# Substitutions in a minibinder against a peptidyl-prolyl cis-trans isomerase

The surface covered by the binder was made of β-strands, a short helix and the surrounding loops of a peptidyl-prolyl cis-trans isomerase. It offered a mixture of hydrophobic side chains, polar and charged groups, and exposed backbone. All structures and binding effects described here were predicted by computation, and none was measured.

Target sequence: MKPKFKTVLTALLLAASLPAMAATRVLMETDMGNIRLVLDESKAPKTVANFVRYARKGFYDNTIFHRVIDGFVIQGGGLTEDLVQKASDKAVANESGNGLKNTVGTIAMARTADPDSATGQFFINLADNASLDYKNGQYGYTVFGRVESGMNTVSKIARVKTATRGLYQNVPVQPVKIRRVVVGQ

Starting design, a 94-residue minibinder: MSKREQLKELLKEFSKSVEGDPLGPEFFEKILGDEELGEKYLKLSKEKKSEDEIIDALVDEKLKKSFMDIAIFMVENGLFKSYKEVNEFLEENR

The two are predicted to dock like this:
Amino acid sequence: MKPKFKTVLTALLLAASLPAMAATRVLMETDMGNIRLVLDESKAPKTVANFVRYARKGFYDNTIFHRVIDGFVIQGGGLTEDLVQKASDKAVANESGNGLKNTVGTIAMARTADPDSATGQFFINLADNASLDYKNGQYGYTVFGRVESGMNTVSKIARVKTATRGLYQNVPVQPVKIRRVVVGQ
Amino acid sequence: MSKREQLKELLKEFSKSVEGDPLGPEFFEKILGDEELGEKYLKLSKEKKSEDEIIDALVDEKLKKSFMDIAIFMVENGLFKSYKEVNEFLEENR
Repeated sequence: MKPKFKTVLTALLLAASLPAMAATRVLMETDMGNIRLVLDESKAPKTVANFVRYARKGFYDNTIFHRVIDGFVIQGGGLTEDLVQKASDKAVANESGNGLKNTVGTIAMARTADPDSATGQFFINLADNASLDYKNGQYGYTVFGRVESGMNTVSKIARVKTATRGLYQNVPVQPVKIRRVVVGQ
Repeated sequence: MSKREQLKELLKEFSKSVEGDPLGPEFFEKILGDEELGEKYLKLSKEKKSEDEIIDALVDEKLKKSFMDIAIFMVENGLFKSYKEVNEFLEENR
């Protein structure tokens, strides 16, 4: 009479995992509520690494949305509520040619006219801002993620009263503080 | 008048309202957020170009780049009524 067969073999062959798509999630806690972001490491690897590095060292803590333009963008992450620029470090190379577009709910890096000048400041698009995109070898503003949840918070921020404060235009009259940015899993 | 020519006239009118040197490098760096335009202004001024020639060259250079700050300037100064219109203009002129 023949002994029983081994029945366990196939379970080990099914352990070949597909690599998980790296989706870095971030919780941005603001005075007006939470914004949850999903960041695209595959399309903007340098930019995502740069943003996560600033977030993890607490750089965004107690910065504000200092430029708020309803129907266009909300921009922040560089200035305190006293409009003092926080010291940043090296810039990140421009990745705007990555195929991601400045559409509503996307997050992108602010910069000077130098395409490779982005450091810590970012903005969230409130509209489809095609003029900010890479086009025909002309650098745009690097999109590196999107709002996963909290567009209601983004919309509330977009509607705050603003004024000119010194050399800064479109500054919320009541500061909208970013309490912290928490890189999650 | 084209929107490009309207932009040039707007920049000239704005510069007249600023005390001091309204078209100096600081104007382009602070108002238009573009240090390269400020440097180009200084170069063209040293070459003794007229203000009209300088403004024309700087507008042409700015329109070739992605321009968050010039988009804001255009809407806030009434050249366009919406950012949708600015996006269309810049798409056609980039």

The starting design engaged the target mainly through helices 5 and 6. Binder residues Met68, Ile72 and Tyr83 gathered around target Phe72, while binder Asp69 formed a salt bridge with target Arg67. Binder Asn87, Leu90, Glu91 and Arg94 lay along the target segment from Asn129 to Lys135, which included the short helix. Each variant was made from the best design so far, called the current lead, and compared with it.

## Lys65 to Val

The Lys65 to Val variant looked, in prediction, like neither a better nor a worse binder than the starting design. In a binder loop, Lys65 had only grazed target Ala113. Valine rested against that alanine, and its backbone hydrogen-bonded to target Arg111, but binder Asp34 lost its own contact with Ala113. The gains and the loss may have cancelled, and the starting design remained the current lead.

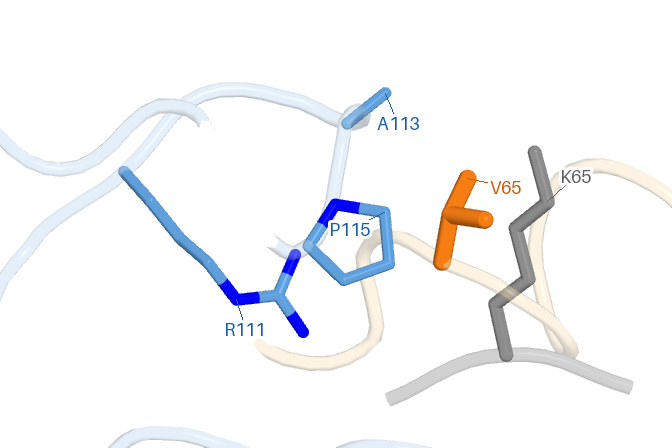
Binder Lys65 to Val, with the old side chain in gray, the new one in orange, and target Arg111, Ala113 and Pro115 in blue. The close-ups each come from a single predicted structure, whose polar contacts are dashed; the discussion ignores those that don't recur across predictions.

## Ile72 to Leu and Arg94 to Asn

As far as predicted binding went, Ile72 to Leu with Arg94 to Asn was detrimental. Ile72, in binder helix 5, had fitted against target Arg67, Ile69 and Phe72, and the terminal Arg94 had hydrogen-bonded to the backbone of target Ser131 and Asp133. The variant could not be placed reliably on the target. Leucine's different branching or asparagine's shorter reach could have been responsible, and neither substitution was kept.

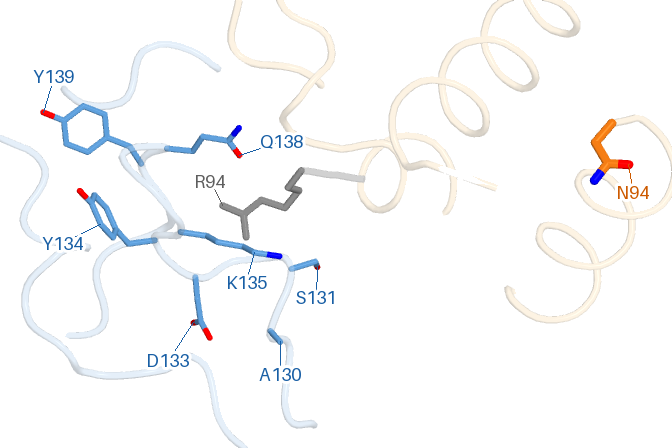
Binder Arg94 to Asn, overlaid on the earlier design's pose, near target Ser131, Asp133 and Lys135.

## Asn87 to Leu

The Asn87 to Leu variant underperformed the current lead in modelled binding. From binder helix 6, Asn87 had hydrogen-bonded to target Asn129 and Ser131, including the serine's backbone. Leucine is similar in size, but its side chain cannot form hydrogen bonds, so it probably left these polar groups without a partner. No dependable pose emerged to confirm this, and asparagine stayed.

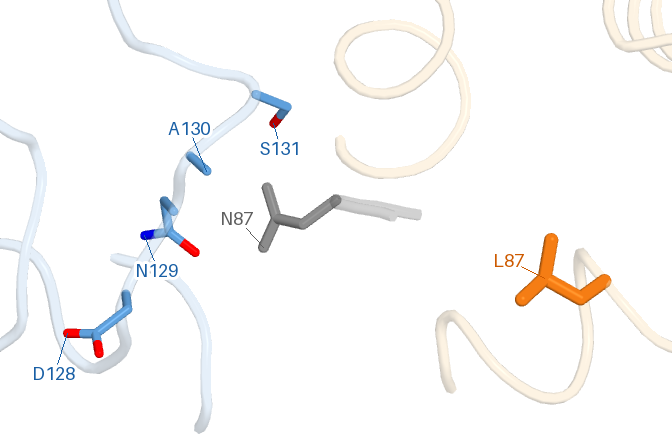
Binder Asn87 to Leu, overlaid on the earlier design's pose, beside target Asp128, Asn129, Ala130 and Ser131.

## Leu90 to Phe

The Leu90 to Phe variant looked like a better binder than the current lead in the computed comparison. Leu90, in helix 6, had leaned on target Ser131, whereas phenylalanine only brushed it, so the direct contact did not explain the gain.

Elsewhere, binder Lys3 gained a hydrogen bond to the backbone of target Ser131, and binder Ser66 and Phe67 met target Thr112 and Leu132, respectively. Binder Asp34 lost target Ala113, binder Met68 lost target Leu132, and binder Arg94 lost its bond to the backbone of target Asp133. The larger ring may have adjusted how the binder sat. Phe90 was carried forward.

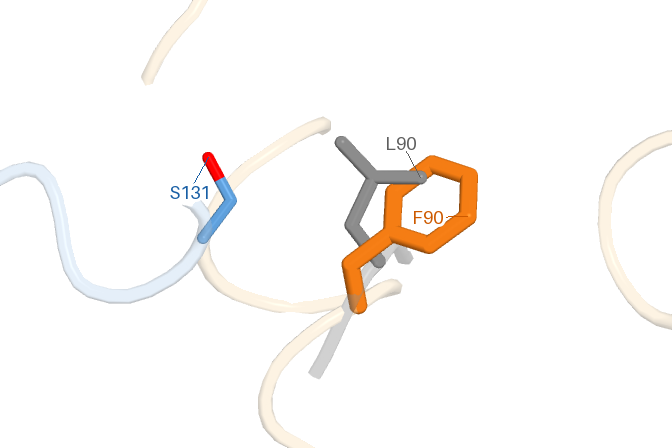
Binder Leu90 to Phe beside target Ser131.

## Ile72 to Leu and Asn87 to Leu

For predicted binding, combining Ile72 to Leu with Asn87 to Leu was severely detrimental. In the current lead, binder Asn87 hydrogen-bonded to target Asn129 and Ser131 and to the backbone of Asp128, Ala130 and Ser131, while binder Ile72 still covered the strands. The variant had no trustworthy pose. It plausibly disturbed both the polar network and the hydrophobic fit, although the share of each was unknown. It was discarded.

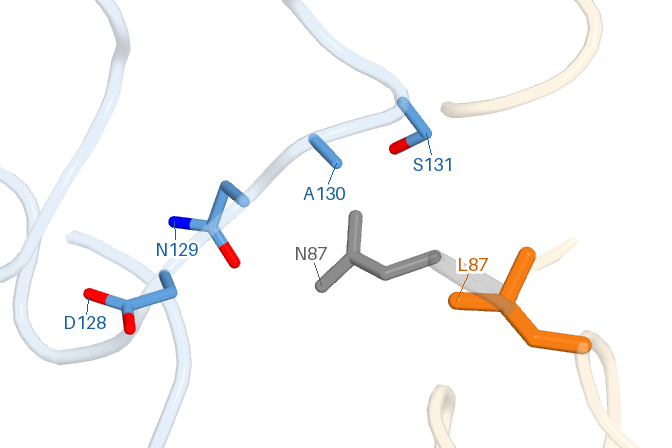
Binder Asn87 to Leu, superimposed on the earlier design's pose, with target Asp128 through Ser131.

## Asp69 to Arg and Glu76 to Arg

With Asp69 to Arg and Glu76 to Arg, computed binding fell far below that of the current lead. Both acids lay in binder helix 5, where Asp69 had paired with target Arg67 and Glu76 had hydrogen-bonded to target Asn170. Arginine at position 69 would bring like charges together, a plausible cause of the loss. However, the variant's placement was uncertain and neither substitution was tried alone. Both acids were retained.

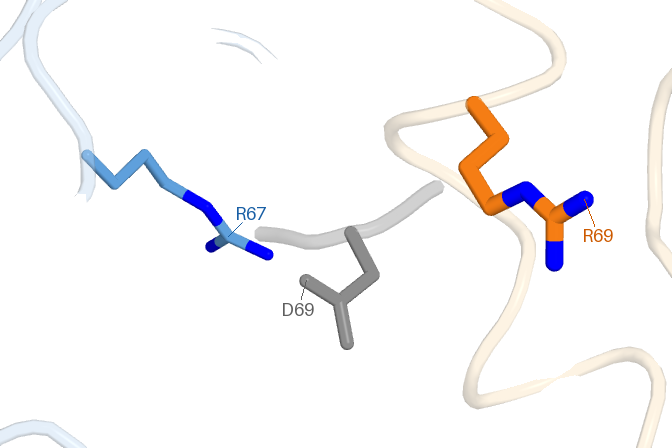
Binder Asp69 to Arg, overlaid on the earlier design's pose, with target Arg67.

## Asp60 to Glu

The Asp60 to Glu variant was predicted to be a better binder than the current lead. Neither acid at this helix 4 position made a lasting contact with the target, but binder Met68 regained its packing against target Leu132. The longer side chain, with its charge unchanged, may have helped indirectly by shifting the binder's own structure. Glu60 joined Phe90 in the current lead.

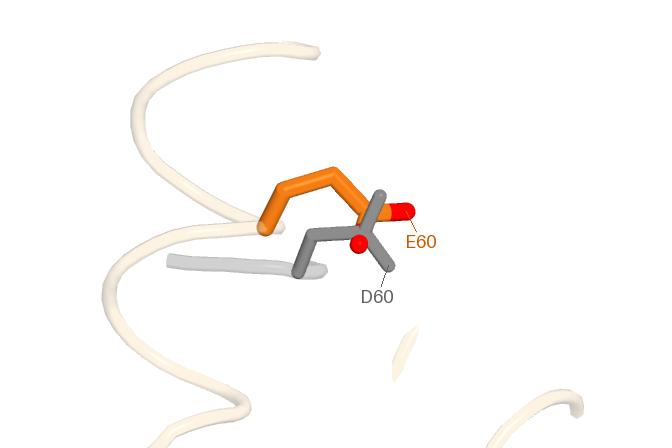
Binder Asp60 to Glu, with no target residue close enough to be drawn.

## Gly33 to Ser

In terms of modelled binding, Gly33 to Ser was strongly detrimental. Neither residue in this binder loop touched the target consistently, and a new hydrogen bond from binder Ser66 to target Tyr141 did not account for the loss. Glycine permits backbone angles that other residues adopt poorly, so serine may have strained the loop. Gly33 was kept.

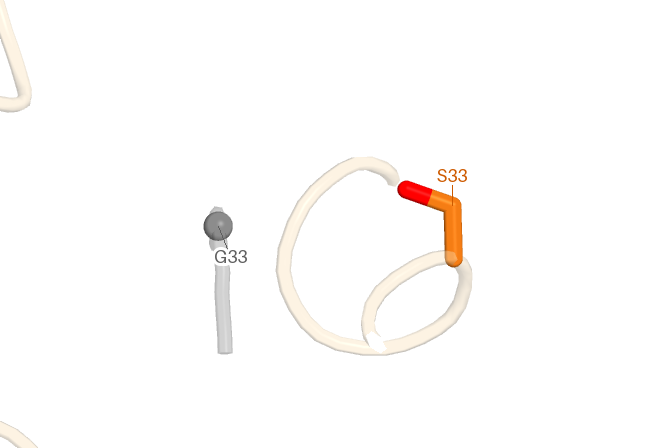
Binder Gly33 to Ser, with the old binder overlaid on the new pose and no target residue near enough to draw.

## Ser66 to Gly

The Ser66 to Gly variant's predicted binding underperformed the current lead. In the binder loop before helix 5, Ser66 had rested against target Thr112, whereas glycine only skimmed target Thr112, Ala113 and Tyr141. Removing the side chain may have made the loop too flexible just beside binder Met68. The substitution was not adopted.

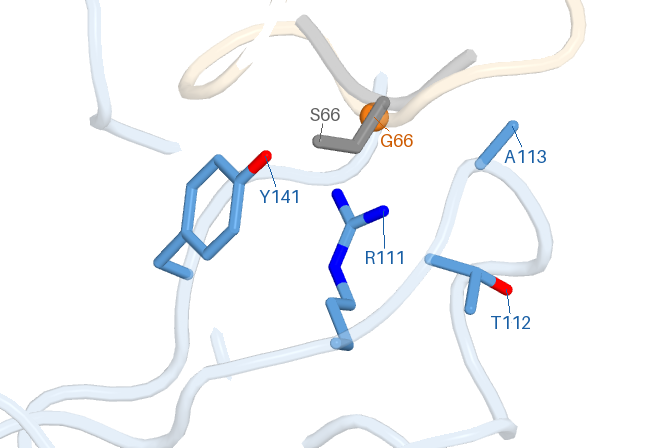
Binder Ser66 to Gly near target Arg111, Thr112, Ala113 and Tyr141.

## Ser66 to Ala and Phe67 to Ser

The variant carrying Ser66 to Ala and Phe67 to Ser looked like a better binder than the current lead in the model. Binder residue 66 left target Thr112 and settled against target Leu132, Gly140 and Tyr141. Binder Phe67 had packed against target Ser131 and Leu132, while serine made only glancing contact with these and Tyr141.

Binder Asp34 also recovered target Ala113 and binder Met68 reached target Val73, although binder Lys3 lost its bond to the target backbone. Smaller side chains may have let the loop reseat, but the gain could be assigned only to the pair. Both were carried forward.

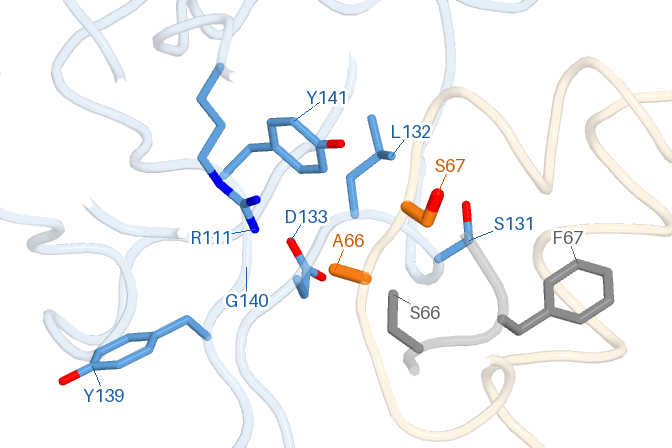
Binder Ser66 to Ala and Phe67 to Ser, with the old binder overlaid on the new pose, near target Ser131, Leu132, Gly140 and Tyr141.

## Tyr41 to Phe, Ile72 to Ala and Val86 to Leu

As far as computed binding went, the combination of Tyr41 to Phe, Ile72 to Ala and Val86 to Leu was highly detrimental. Tyr41, in binder helix 3, had no persistent target contact, and Val86, in helix 6, had only a faint one with target Ser131. Alanine at position 72 would remove much of the hydrocarbon covering target Arg67, Ile69 and Phe72. That made it the natural suspect, but no reliable pose was obtained, and the other substitutions could have disturbed the binder's fold. None was kept.

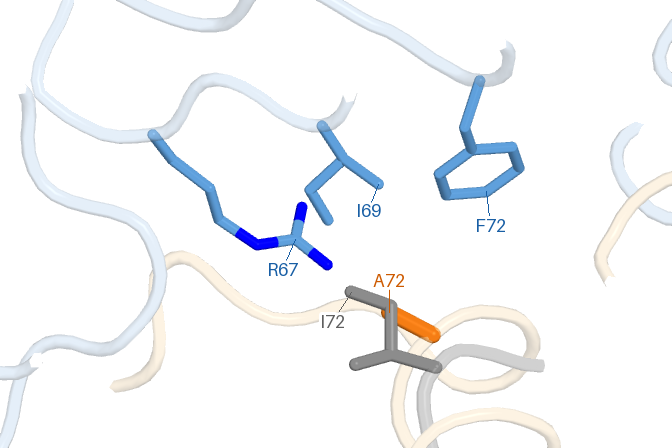
Binder Ile72 to Ala with target Arg67, Ile69 and Phe72.

## Gly24 to Asp, Glu35 to Pro and Lys62 to Leu

The variant with Gly24 to Asp, Glu35 to Pro and Lys62 to Leu outperformed the current lead in predicted binding. Binder positions 24, in a loop, and 62, in helix 4, lacked stable target contacts before and after. In helix 3, Pro35 lightly touched target Ala113, which Glu35 had not engaged. Binder Arg94 gained a hydrogen bond to the backbone of target Gln138.

These small changes did not clearly explain the result. Proline often suits the start of a helix and may have stiffened the binder, but no substitution was isolated. All three entered the current lead.

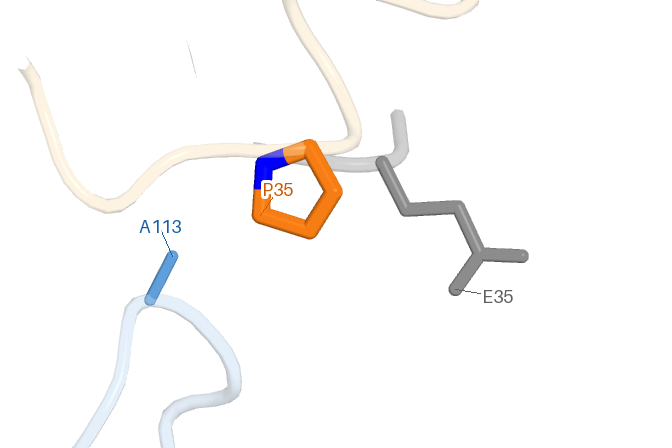
Binder Glu35 to Pro beside target Ala113.

## Lys64 to Thr, Asn87 to His and Glu91 to Tyr

With Lys64 to Thr, Asn87 to His and Glu91 to Tyr, the variant was modelled as a worse binder than the current lead. Binder position 64, in helix 4, grazed target Gln138 either way. His87 kept hydrogen bonds to target Asn129 and Ser131 and added packing, including against Phe72, but lost the bonds to the backbone of Asp128 and Ala130. Tyr91 packed against target Lys135 instead of Ala130, keeping its backbone bond to that lysine.

Binder Gly33 also gained a backbone-to-backbone hydrogen bond with target Ala113. Histidine may have matched the polar site less well than the compact amide, although the other substitutions could have contributed. The current lead was unchanged.

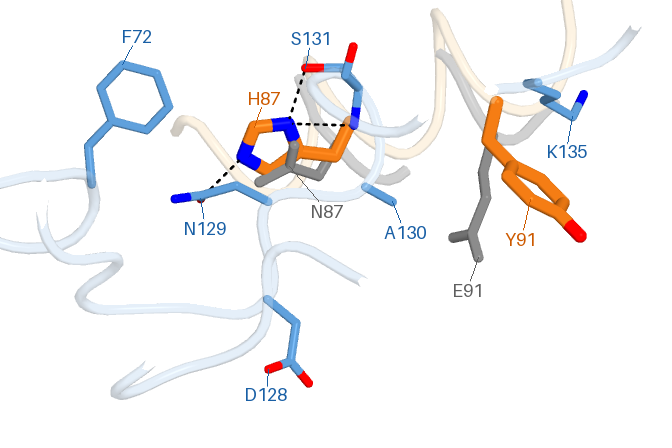
Binder Asn87 to His and Glu91 to Tyr with target Phe72, Asp128 through Ser131, and Lys135.

## Ala66 to Phe

For expected binding, Ala66 to Phe was neutral. Binder Ala66 had sat against target Leu132, whereas phenylalanine found no regular partner on the target. Binder Met68 lost target Val73, and binder Arg94 lost its bond to target Gln138. In exchange, binder Glu26 and Lys30 met target Leu167, and binder Gly33 bonded backbone to backbone with target Ala113. These shifts may have offset one another, and Ala66 stayed.

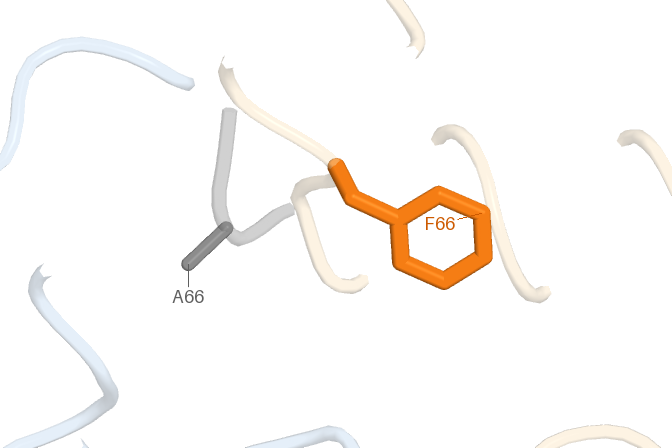
Binder Ala66 to Phe, with the old binder overlaid on the new pose and no target residue within drawing range.

## Ala66 to Leu and Arg94 to Gln

The variant with Ala66 to Leu and Arg94 to Gln greatly underperformed the current lead in computed binding. Like phenylalanine, Leu66 lost target Leu132, and the same contacts appeared at binder Glu26, Lys30 and Gly33. Binder Arg94 had hydrogen-bonded to the backbone of target Asp133 and Gln138 and, through its own backbone, to target Asn136. Glutamine kept only the packing against target Lys135.

Because a bulky residue had been tolerated at position 66, losing the long arginine seemed the likelier cause, though it was not tested alone. Neither substitution was kept.

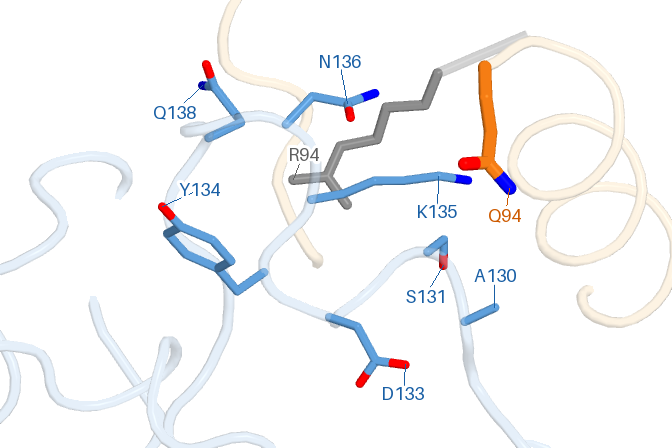
Binder Arg94 to Gln near target Asp133, Lys135, Asn136 and Gln138.

## The final design and what the target favored

The best design carried Gly24 to Asp, Glu35 to Pro, Asp60 to Glu, Lys62 to Leu, Ser66 to Ala, Phe67 to Ser and Leu90 to Phe. It was predicted to bind far better than the starting design, and its interface was modelled with confidence.

Final design: MSKREQLKELLKEFSKSVEGDPLDPEFFEKILGDPELGEKYLKLSKEKKSEDEIIDALVEELLKKASMDIAIFMVENGLFKSYKEVNEFFEENR

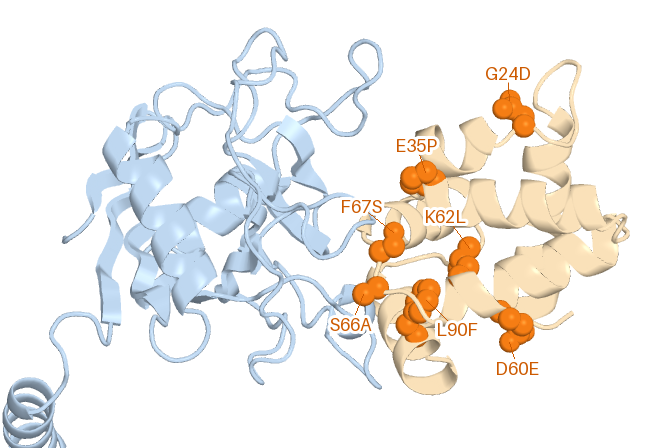
The whole final complex, with the target in pale blue, the binder in pale orange, and side chains that differ from the start as orange spheres.

The predictions favored a binder that covered the target's hydrophobic patch around Phe72 with Met68, Ile72 and Tyr83, although Met68 and Tyr83 were never varied. Beside this patch, the favored designs kept acidic Asp69 facing target Arg67 and Glu76 facing target Asn170. Along the target's short helix and adjoining loops, they used a compact amide at binder position 87 and a long arginine at 94 to hydrogen-bond to exposed backbone, with binder Phe90 and Glu91 packing between them.

The predictions also favored binder Ala66 paired with Ser67, glycine at 33 and glutamate at 60, so positions with little direct contact deserved attention. They disfavored leucine at 87, glycine at 66 and serine at 33. On the less direct evidence of combined substitutions, they also argued against replacing Ile72, shortening Arg94, or reversing the charges at positions 69 and 76.